# Reading an antibody interface, one change at a time

The target is a nucleotide modification associated domain-containing protein from bacteria, and the binder is an antibody Fv, a heavy-chain and a light-chain variable domain. Poses and verdicts alike are a prediction model's view of the interface, not laboratory measurements.

The target chain: MACRYFSYVIPRDYGFAPNPFGGKCTLATCKPNIRKVAKVGDWVFGTSSVAKGASARLVFAMKISEVTNFNDYYRNPDYQFKKPVMNGSLKKMYGDNIYHQISDETDELYWAQDDSHHSLPDGTQNPLNVKRDTETTDRVLISDLFYYFGSNGIKIPEALVGVVCKRGPGHREISQSCAQQLLKMIDNSADVGINGDPIMFTHTFQRYDGK

The starting antibody: VH: EVQLVQSGAEVKKPGASVKVSCKASGYTFTIYDIYWVRQAPGQGLEWIGEITPANGDTNFNEKFKSRATLTVDTSTSTAYLELSSLRSEDTAVYYCARLDEESYWGQGTLVTVSS VL: DIQMTQSPSSLSASVGDRVTITCKASQNIFFELAWFQQKPGKAPKGLIYSADELESGVPSRFSGSGSGTDFTLTISSLQPEDFATYYCQQGEDNSLTFGQGTKVEIK

Modelled complex:
């Protein structure tokens, strides 16, 4: 099948969605319409907000190497390092491996949320975030071939902005020709892997409160 | 500064087509999508579709997909909506808009479909 | 498609009142919610994007909140020029959907 190329705007880059650390770039929350359909071999691009006249910049690009689900991601020994460590560094606190299903005696399944960026201030489950993160899809996208720029985002050429960046609601699927131009630019100017810190790493750890 | 200026009101008979223009100024036309929205008298807003001026790609509300055509002329910074096989329920004000972190709307074009 | 339900469909309030309008999505739209104001005979005007971000030039008495499925537009102290119909709008699924509108009448 032909590869597909998706792009979307990242309004808040904590290193949570996507989480680029530990040799794997993961997208475990946000963008359910991409996560529902994207397959191994597809590419996902994230672009910066252009609020207040800011230039559009590339925040990350990743080639999907694996698609899994919350339960398998949570239980897989290879992805335990993606679980939050709430007394660790910012990159550890922003771990994205936070959901798994549990059952009660009636065989009803419930999502359990680990203490994380999406928990309440006291570290307990945030039911609004649990609903928001889990109700649409449980798919997790994983990449071992990625470029993460964060705060060191590269400027997207004006000739590509109109076709790469989705400056309205939703996401964009871009042509192979446009995606290859963008990938060539990236390969010429950056190394595979992490090229900068998440944009929000200039702040203390934050919990997402819907603001 | 940013302006979207639409063509004038139209009166059409059922079965005809209408073409509404939307001329953009005050910004780089090719870096923002153009959305088309209509409003029947006394009713709410209804999305018709959107077009990406940089490459002409379109996305439609399924309701209109078989009858609506969206085009752009980048040399004049103008977007067009053509709606065919008109019915009386297509009577509405038709708007073009730029819907992003700052939104801009055209003044609207009344299309009246009556026998 | 994602359905957007506004409440109330209309309301009357006095100048200076705090007004709240709610919008509920039929499924999770994260933050991809905008609010628009429309006065009679005029084109809509944007107020809020990304659920809680004020557009440039919009008075600070307007604020948005919410995420996921439940969203609120608040006017902290209603002014005579705020007499209008308000619409929420989502596009998370690449299919734009508007709420049915809330008419605010000043009494």
């Amino acid at each position: 099948m032909a590869c597909r190329y998706f792009s979307y705007v990242i309004p808040r880059d904590y290193g949570f969605a996507p989480n680029p650390f530990g040799g794997k770039c993961t997208l475990a929350t946000c963008k359910p319409n991409i996560r529902k359909v994207a397959k191994v071999g597809d590419w996902v691009f994230g672009t910066s907000s252009v609020a207040k006249g800011a230039s559009a910049r590339l925040v990350f690009a990743m080639k999907i190497s694996e698609v899994t689900n919350f339960n398998d991601y949570y239980r897989n020994p290879d992805y335990q390092f993606k679980k939050p460590v709430m007394n660790g560094s910012l990159k550890k606190m922003y771990g994205d491996n936070i959901y798994h299903q549990i059952s009660d005696e009636t065989d009803e399944l419930y999502w359990a949320q680990d203490d994380s960026h999406h928990s309440l201030p006291d570290g307990t489950q945030n039911p609004l975030n649990v609903k928001r993160d889990t109700e649409t899809t449980d798919r997790v996208l994983i990449s071992d071939l990625f470029y993460y720029f964060g705060s060191n985002g590269i400027k997207i050429p004006e000739a590509l902005v109109g076709v790469v960046c989705k400056r309205g609601p939703g996401h964009r699927e871009i042509s192979q020709s446009c995606a290859q131009q963008l990938l060539k630019m990236i390969d010429n100017s950056a190394d595979v892997g992490i090229n900068g810190d998440p944009i929000m790493f200039t702040h203390t750890f934050q919990r997402y409160d819907g603001k | 500064e940013v302006q979207l200026v639409q063509s004038g009101a139209e009166v059409k008979k059922p079965g005809a087509s209408v073409k509404v223009s939307c001329k953009a100024s005050g910004y780089t036309f090719t870096i923002y999508d153009i959305y088309w929205v209509r409003q029947a008298p006394g009713q709410g807003l209804e999305w018709i579709g959107e077009i990406t001026p940089a490459n002409g790609d379109t996305n439609f509300n399924e309701k209109f997909k078989s009858r609506a055509t969206l085009t752009v002329d980048t040399s004049t910074s103008t977007a067009y909506l053509e709606l065919s096989s008109l019915r009386s329920e297509d009577t509405a004000v038709y708007y073009c808009a730029r819907l992003d972190e700052e939104s801009y709307w055209g003044q609207g074009t009344l299309v009246t479909v009556s026998s | 498609d994602i359905q957007m339900t506004q409440s109330p469909s209309s309301l009357s309030a006095s100048v200076g009142d705090r007004v709240t309008i709610t919008c509920k999505a039929s499924q999770n739209i994260f933050f991809e919610l905008a609010w628009f104001q429309q006065k009679p005979g005029k084109a809509p005007k944007g107020l809020i994007y990304s659920a809680d971000e004020l557009e440039s030039g919009v008075p600070s008495r307007f604020s948005g909140s919410g995420s996921g499925t439940d969203f609120t537009l608040t006017i902290s102290s209603l002014q005579p020029e705020d007499f209008a119909t308000y619409y929420c709008q989502q596009g998370e699924d690449n299919s734009l959907t508007f709420g049915q509108g809330t008419k605010v009448e000043i009494k």

Residues are numbered sequentially along each chain, not by an antibody scheme. In the starting pose, the heavy chain sits over the target's V161 to V163 and its basic residues K166, R167 and R172. Heavy-chain D33 and E50 form salt bridges there. The light chain covers target P32 and R132, with E32 pairing with K31 and E53 with R12. Its third loop reaches target N33 and the stretch from P169 to H171.

Each mutant below is compared with the template, meaning the best design so far.

## 1. Heavy-chain position 52

Heavy-chain T52, in the second loop, hydrogen-bonds to target R172. Does T to G at position 52 improve complementarity with the target?

No, predicted binding worsens, and the template stays. The model gives no reliable placement for G52. Glycine has no side chain to replace threonine's hydrogen bond, which probably contributes to the loss.

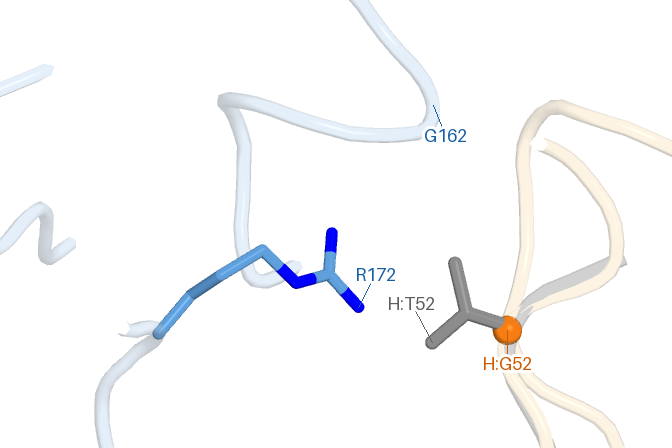
Heavy-chain T to G at position 52, laid onto the earlier pose near target G162 and R172, with the old side chain gray, the new residue orange and the target blue. Throughout, dashed lines are the polar contacts of just the one model drawn; the text counts only contacts that most of the models share.

## 2. Light-chain position 30

Light-chain F30, in the first loop, packs against target P32 and R132. What does F to D at position 30 do to the interaction?

It tightens it by a wide margin, in the model's view, and the mutant becomes the template. D30 still packs against R132 and now forms a salt bridge with it, while the P32 contact goes. A negative charge beside a basic residue is the likely advantage.

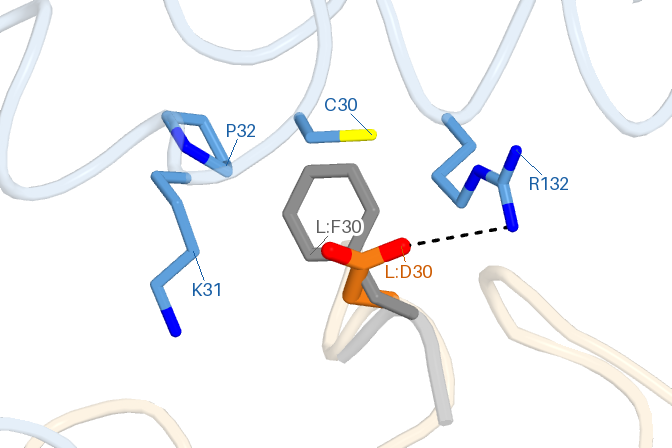
Light-chain F to D at position 30, with target C30, K31, P32 and R132.

## 3. Heavy-chain positions 31 and 32

Two neighbors in the first heavy-chain loop change together: I to Y at position 31 and Y to S at position 32. I31 packs against target V161; Y32 packs against R167 and hydrogen-bonds to it. Would the binder bind better or worse after both changes?

Better, by prediction, and the double mutant is the new template. Y31 now covers both V161 and R167, while S32 makes only slight contact with R167. The aromatic contact seems to have moved over by one position, but the pair was tested together, so neither change can claim the gain.

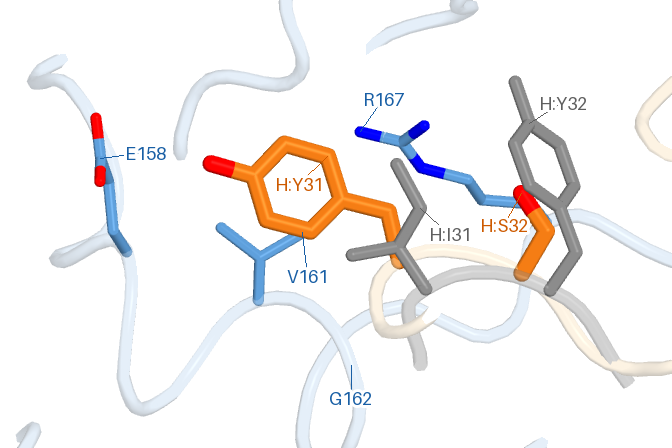
Heavy-chain I to Y at position 31 and Y to S at position 32, with target E158, V161, G162 and R167.

## 4. Heavy-chain position 102

Heavy-chain E102, in the third loop, lightly grazes target A51 and K52. Does the E to D mutant at position 102 weaken or strengthen the predicted association?

It does neither, so the template stays. D102 keeps a faint contact with K52 and loses the one with A51. Aspartate carries the same charge on a shorter side chain, and little was resting on this residue in the first place.

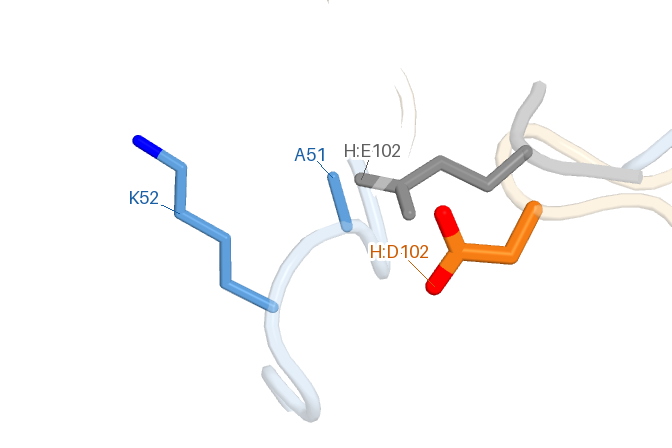
Heavy-chain E to D at position 102, with target A51 and K52.

## 5. Heavy-chain position 54

Heavy-chain A54, in the second loop, packs against target G162. What is the effect of A to S at position 54 on affinity?

Predicted affinity decreases, and the template is kept. S54 has only marginal contact with G162 and V163. Elsewhere, light-chain G91 loses its backbone hydrogen bond with target G170. A polar hydroxyl may suit this close, nonpolar contact less well than a plain methyl.

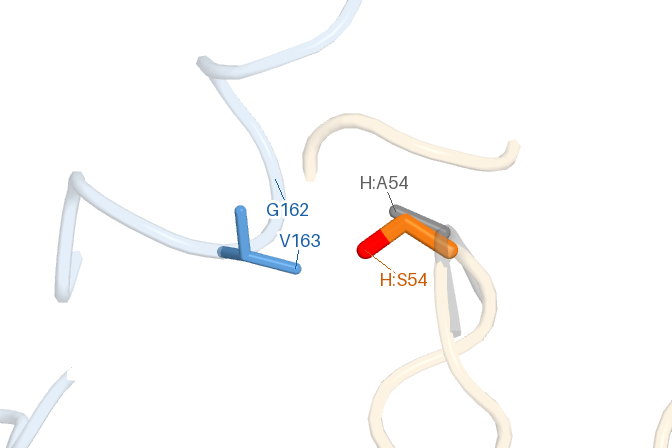
Heavy-chain A to S at position 54, with target G162 and V163.

## 6. Light-chain position 31

Light-chain F31, next to D30, packs against target P11. After F to D at position 31, does the binder attach to the target better than before?

Yes, it is predicted to attach better, and this mutant becomes the template. D31 forms salt bridges with R12 and R132, and D30 adds one with K31. Light-chain D52 now packs against Y208, and S67 hydrogen-bonds to the backbone of L128, though G66 loses a backbone hydrogen bond with G210. A second acid among these basic residues probably helps.

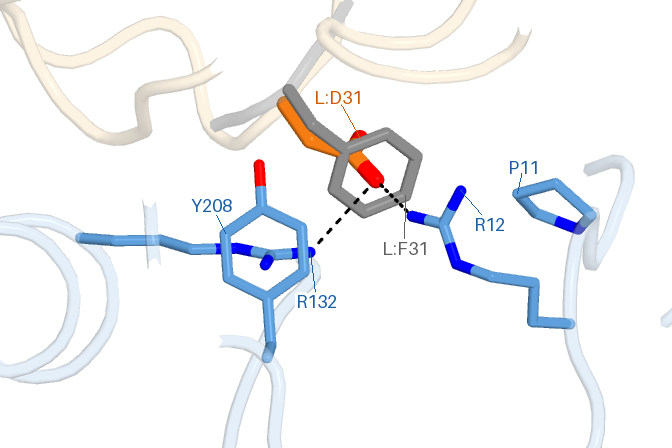
Light-chain F to D at position 31, with target P11, R12, R132 and Y208.

## 7. Heavy-chain position 31, revisited

In the current template, heavy-chain Y31 packs against target V161 and R167. Does Y to T at position 31 improve the fit?

No, predicted binding is unchanged, and the template stays. T31 still packs against V161 and hydrogen-bonds to R167, while nearby T28 gains a hydrogen bond to E158. These contacts plausibly make up for the lost aromatic ring.

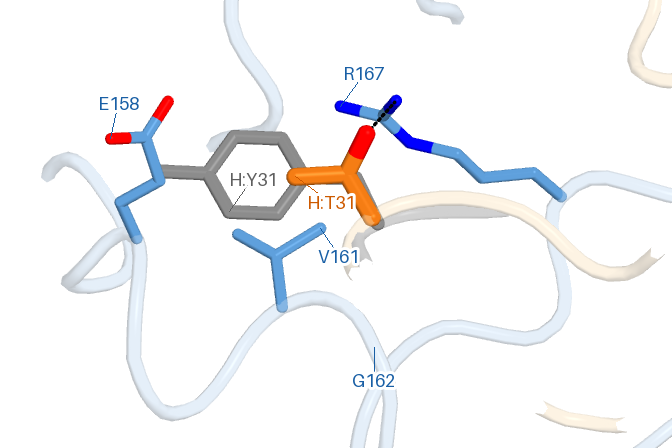
Heavy-chain Y to T at position 31, with target E158, V161, G162 and R167.

## 8. Heavy-chain position 33

Heavy-chain D33, in the first loop, forms salt bridges with target K166 and R172. What does D to S at position 33 do to the interaction?

Nothing notable; the interaction is expected to hold, and the template stays. S33 keeps a hydrogen bond to R172 but gives up both salt bridges. That is surprising on charge alone; perhaps E50, which also pairs with K166, covers part of the loss.

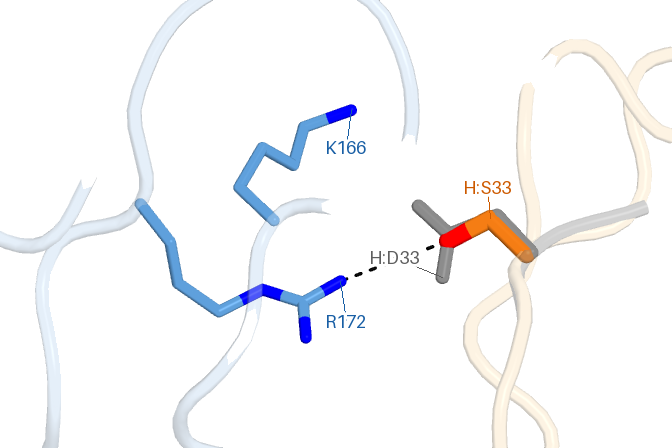
Heavy-chain D to S at position 33, with target K166 and R172.

## 9. Heavy-chain position 54, revisited

A54 still packs against target G162 in the template. Would the binder bind better or worse after A to I at position 54?

Neither; the prediction is about level, and the template stays. I54 keeps the G162 contact, but neighboring N55 no longer packs against V163. The larger nonpolar side chain is tolerated here without adding anything.

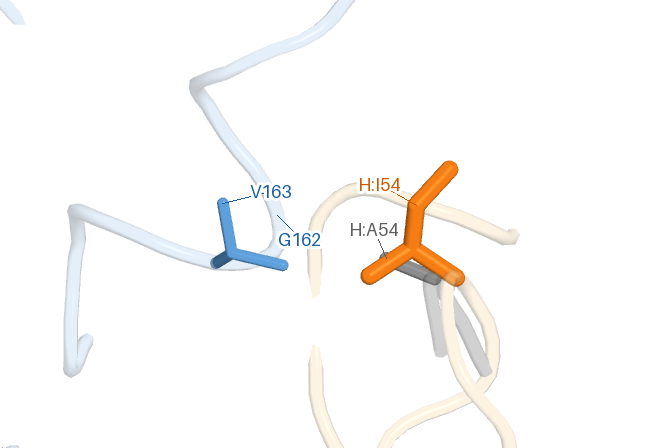
Heavy-chain A to I at position 54, with target G162 and V163.

## 10. Light-chain position 30, revisited

By now, light-chain D30 forms salt bridges with target K31 and R132, hydrogen-bonds to the backbone of K31, and packs against C30 and P32. Does the D to W mutant at position 30 weaken or strengthen the association?

It weakens it, the model suggests, and the template stays. W30 packs broadly, over T29, C30, P32, R132 and D133, but D31 loses its salt bridge with R132. Extra surface contact apparently does not repay the missing charge.

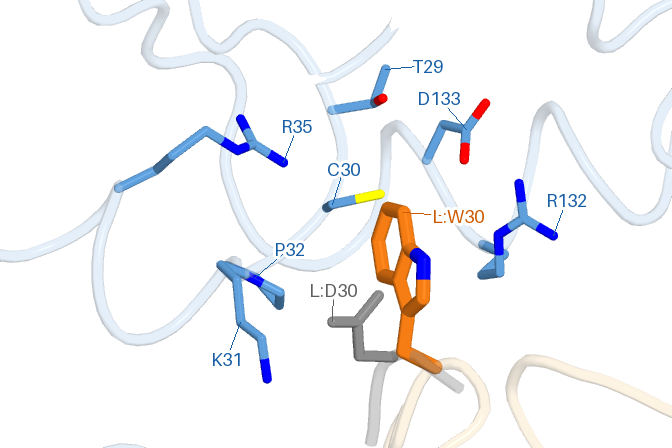
Light-chain D to W at position 30, with target T29, C30, K31, P32, R35, R132 and D133.

## 11. Light-chain position 30, once more

The same D30, with the same contacts, now meets a side chain closer to its own size. What is the effect of D to Q at position 30 on affinity?

Predicted affinity drops sharply, and the template stays. Q30 packs against P32 and R132 but has no salt bridge, and D31 again loses its pairing with R132. Glutamine is polar but uncharged, which points to charge as what matters here.

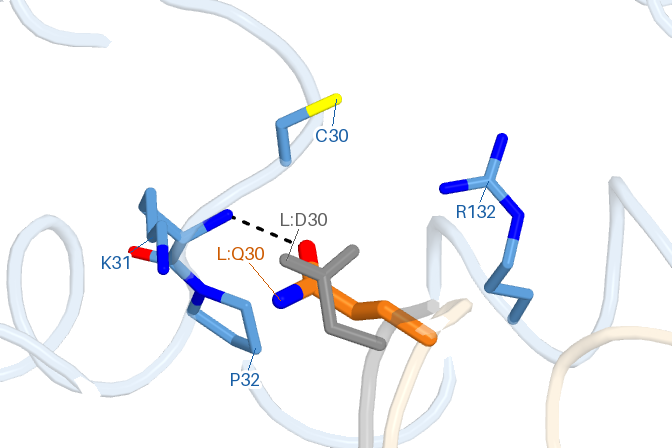
Light-chain D to Q at position 30, with target C30, K31, P32 and R132.

## 12. Light-chain position 56

Light-chain S56, in the second loop, only brushes target K52. After S to N at position 56, does the binder attach better than before?

No, about as before by prediction, and the template stays. The larger N56 does pack against K52, yet this contact at a lightly used spot seems to add little.

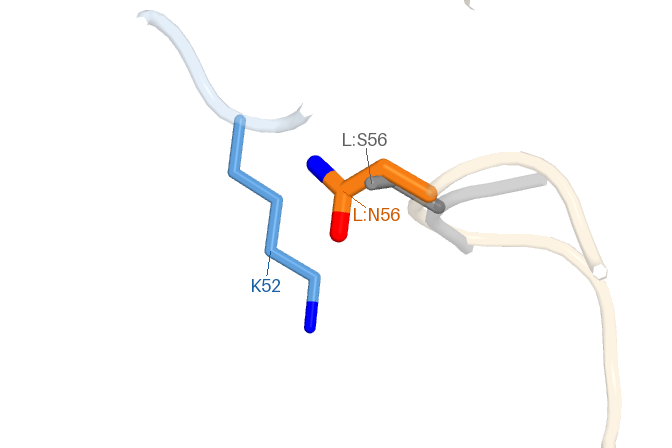
Light-chain S to N at position 56, with target K52.

## 13. Heavy-chain position 33, revisited

D33 is back in place, paired with target K166 and R172. Does D to Y at position 33 improve complementarity?

No, predicted binding worsens severely, and the template stays. Y33 packs against both basic residues and hydrogen-bonds to R172, but heavy-chain Y35 and E50 both lose their contacts with K166. Since small serine was tolerated here, tyrosine's bulk is the likelier problem.

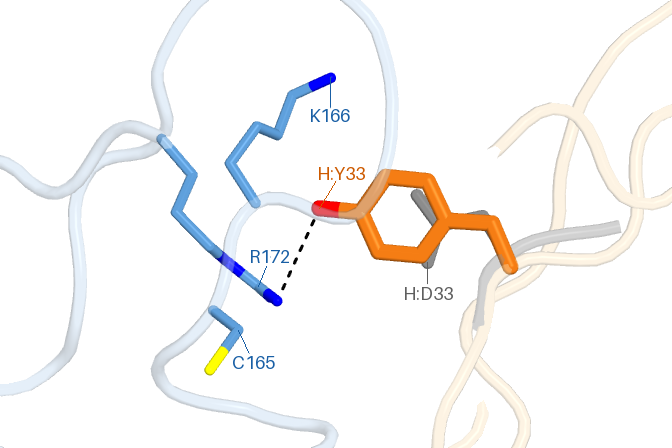
Heavy-chain D to Y at position 33, with target C165, K166 and R172.

## 14. Light-chain position 49

Light-chain Y49, a framework residue, lightly touches target S49 and A51. What does Y to E at position 49 do to the interaction?

It loosens it greatly, according to the model, and the template stays. E49 has no dependable placement, so the contacts cannot explain the drop. One possibility is that a negative charge sits poorly beside these uncharged residues.

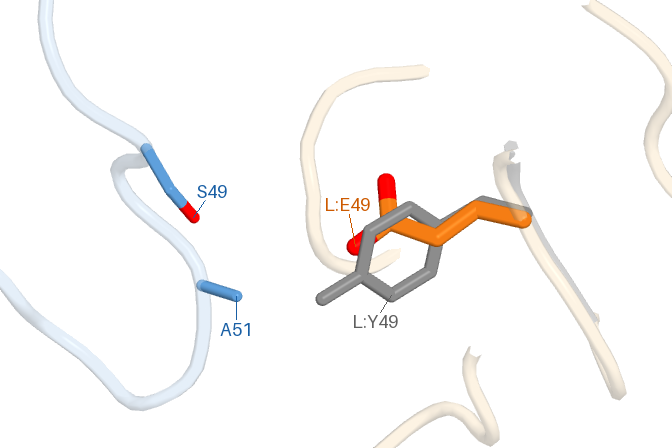
Light-chain Y to E at position 49, laid onto the earlier pose near target S49 and A51.

## 15. Light-chain position 49, revisited

The same Y49, with the same faint contacts, is changed again. Would the binder bind better or worse after Y to H at position 49?

Neither; it should be similar, and the template stays. H49 has no steady contact with the target, and heavy-chain E101 loses a hydrogen bond to the backbone of A51. Histidine, like tyrosine, is aromatic, which may be why it is tolerated where glutamate is not.

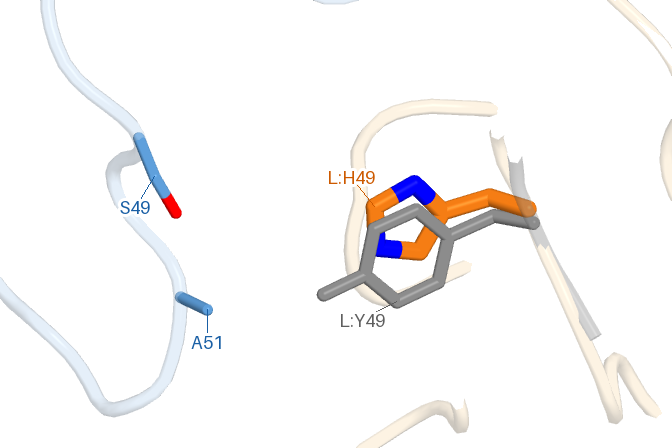
Light-chain Y to H at position 49, with target S49 and A51.

## The design that comes out ahead

The best design is the template from trial 6. It carries D30 and D31 in the light chain and Y31 and S32 in the heavy chain, and it is predicted to bind far better than the start.

The final antibody: VH: EVQLVQSGAEVKKPGASVKVSCKASGYTFTYSDIYWVRQAPGQGLEWIGEITPANGDTNFNEKFKSRATLTVDTSTSTAYLELSSLRSEDTAVYYCARLDEESYWGQGTLVTVSS VL: DIQMTQSPSSLSASVGDRVTITCKASQNIDDELAWFQQKPGKAPKGLIYSADELESGVPSRFSGSGSGTDFTLTISSLQPEDFATYYCQQGEDNSLTFGQGTKVEIK

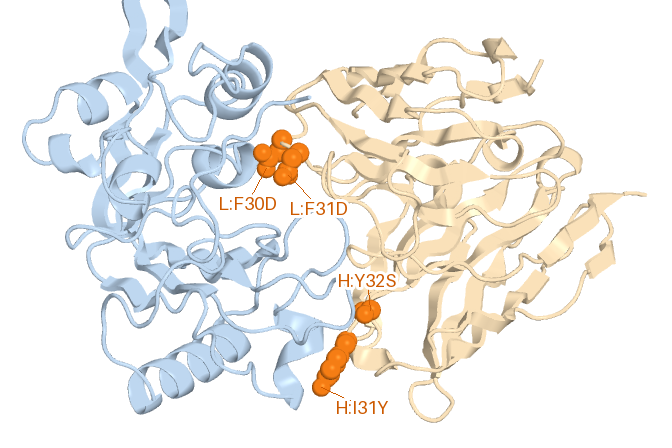
The whole final complex, with the target pale blue, the binder pale orange and the changed side chains as orange spheres.

## What this target wants from a binder

The predictions favor acidic side chains facing the target's basic patches. The clearest case is light-chain position 30, near K31 and R132, where aspartate beats phenylalanine, tryptophan and glutamine. Aspartate at light-chain position 31, near R12 and R132, also helps. Light-chain E32 and E53 and heavy-chain E50 make similar pairings, though none of them was varied.

Charge is not everything. At heavy-chain position 33, serine does about as well as aspartate, while bulky tyrosine is best avoided. Position 52 favors threonine over glycine, and position 54 favors a nonpolar side chain, alanine or isoleucine, over serine. Position 31 accepts tyrosine or threonine; how much it contributed to the earlier gain stays open, because it changed along with position 32.

At light-chain position 49, keep an aromatic residue and avoid glutamate. Heavy-chain position 102 and light-chain position 56 offer little to gain from the changes tried.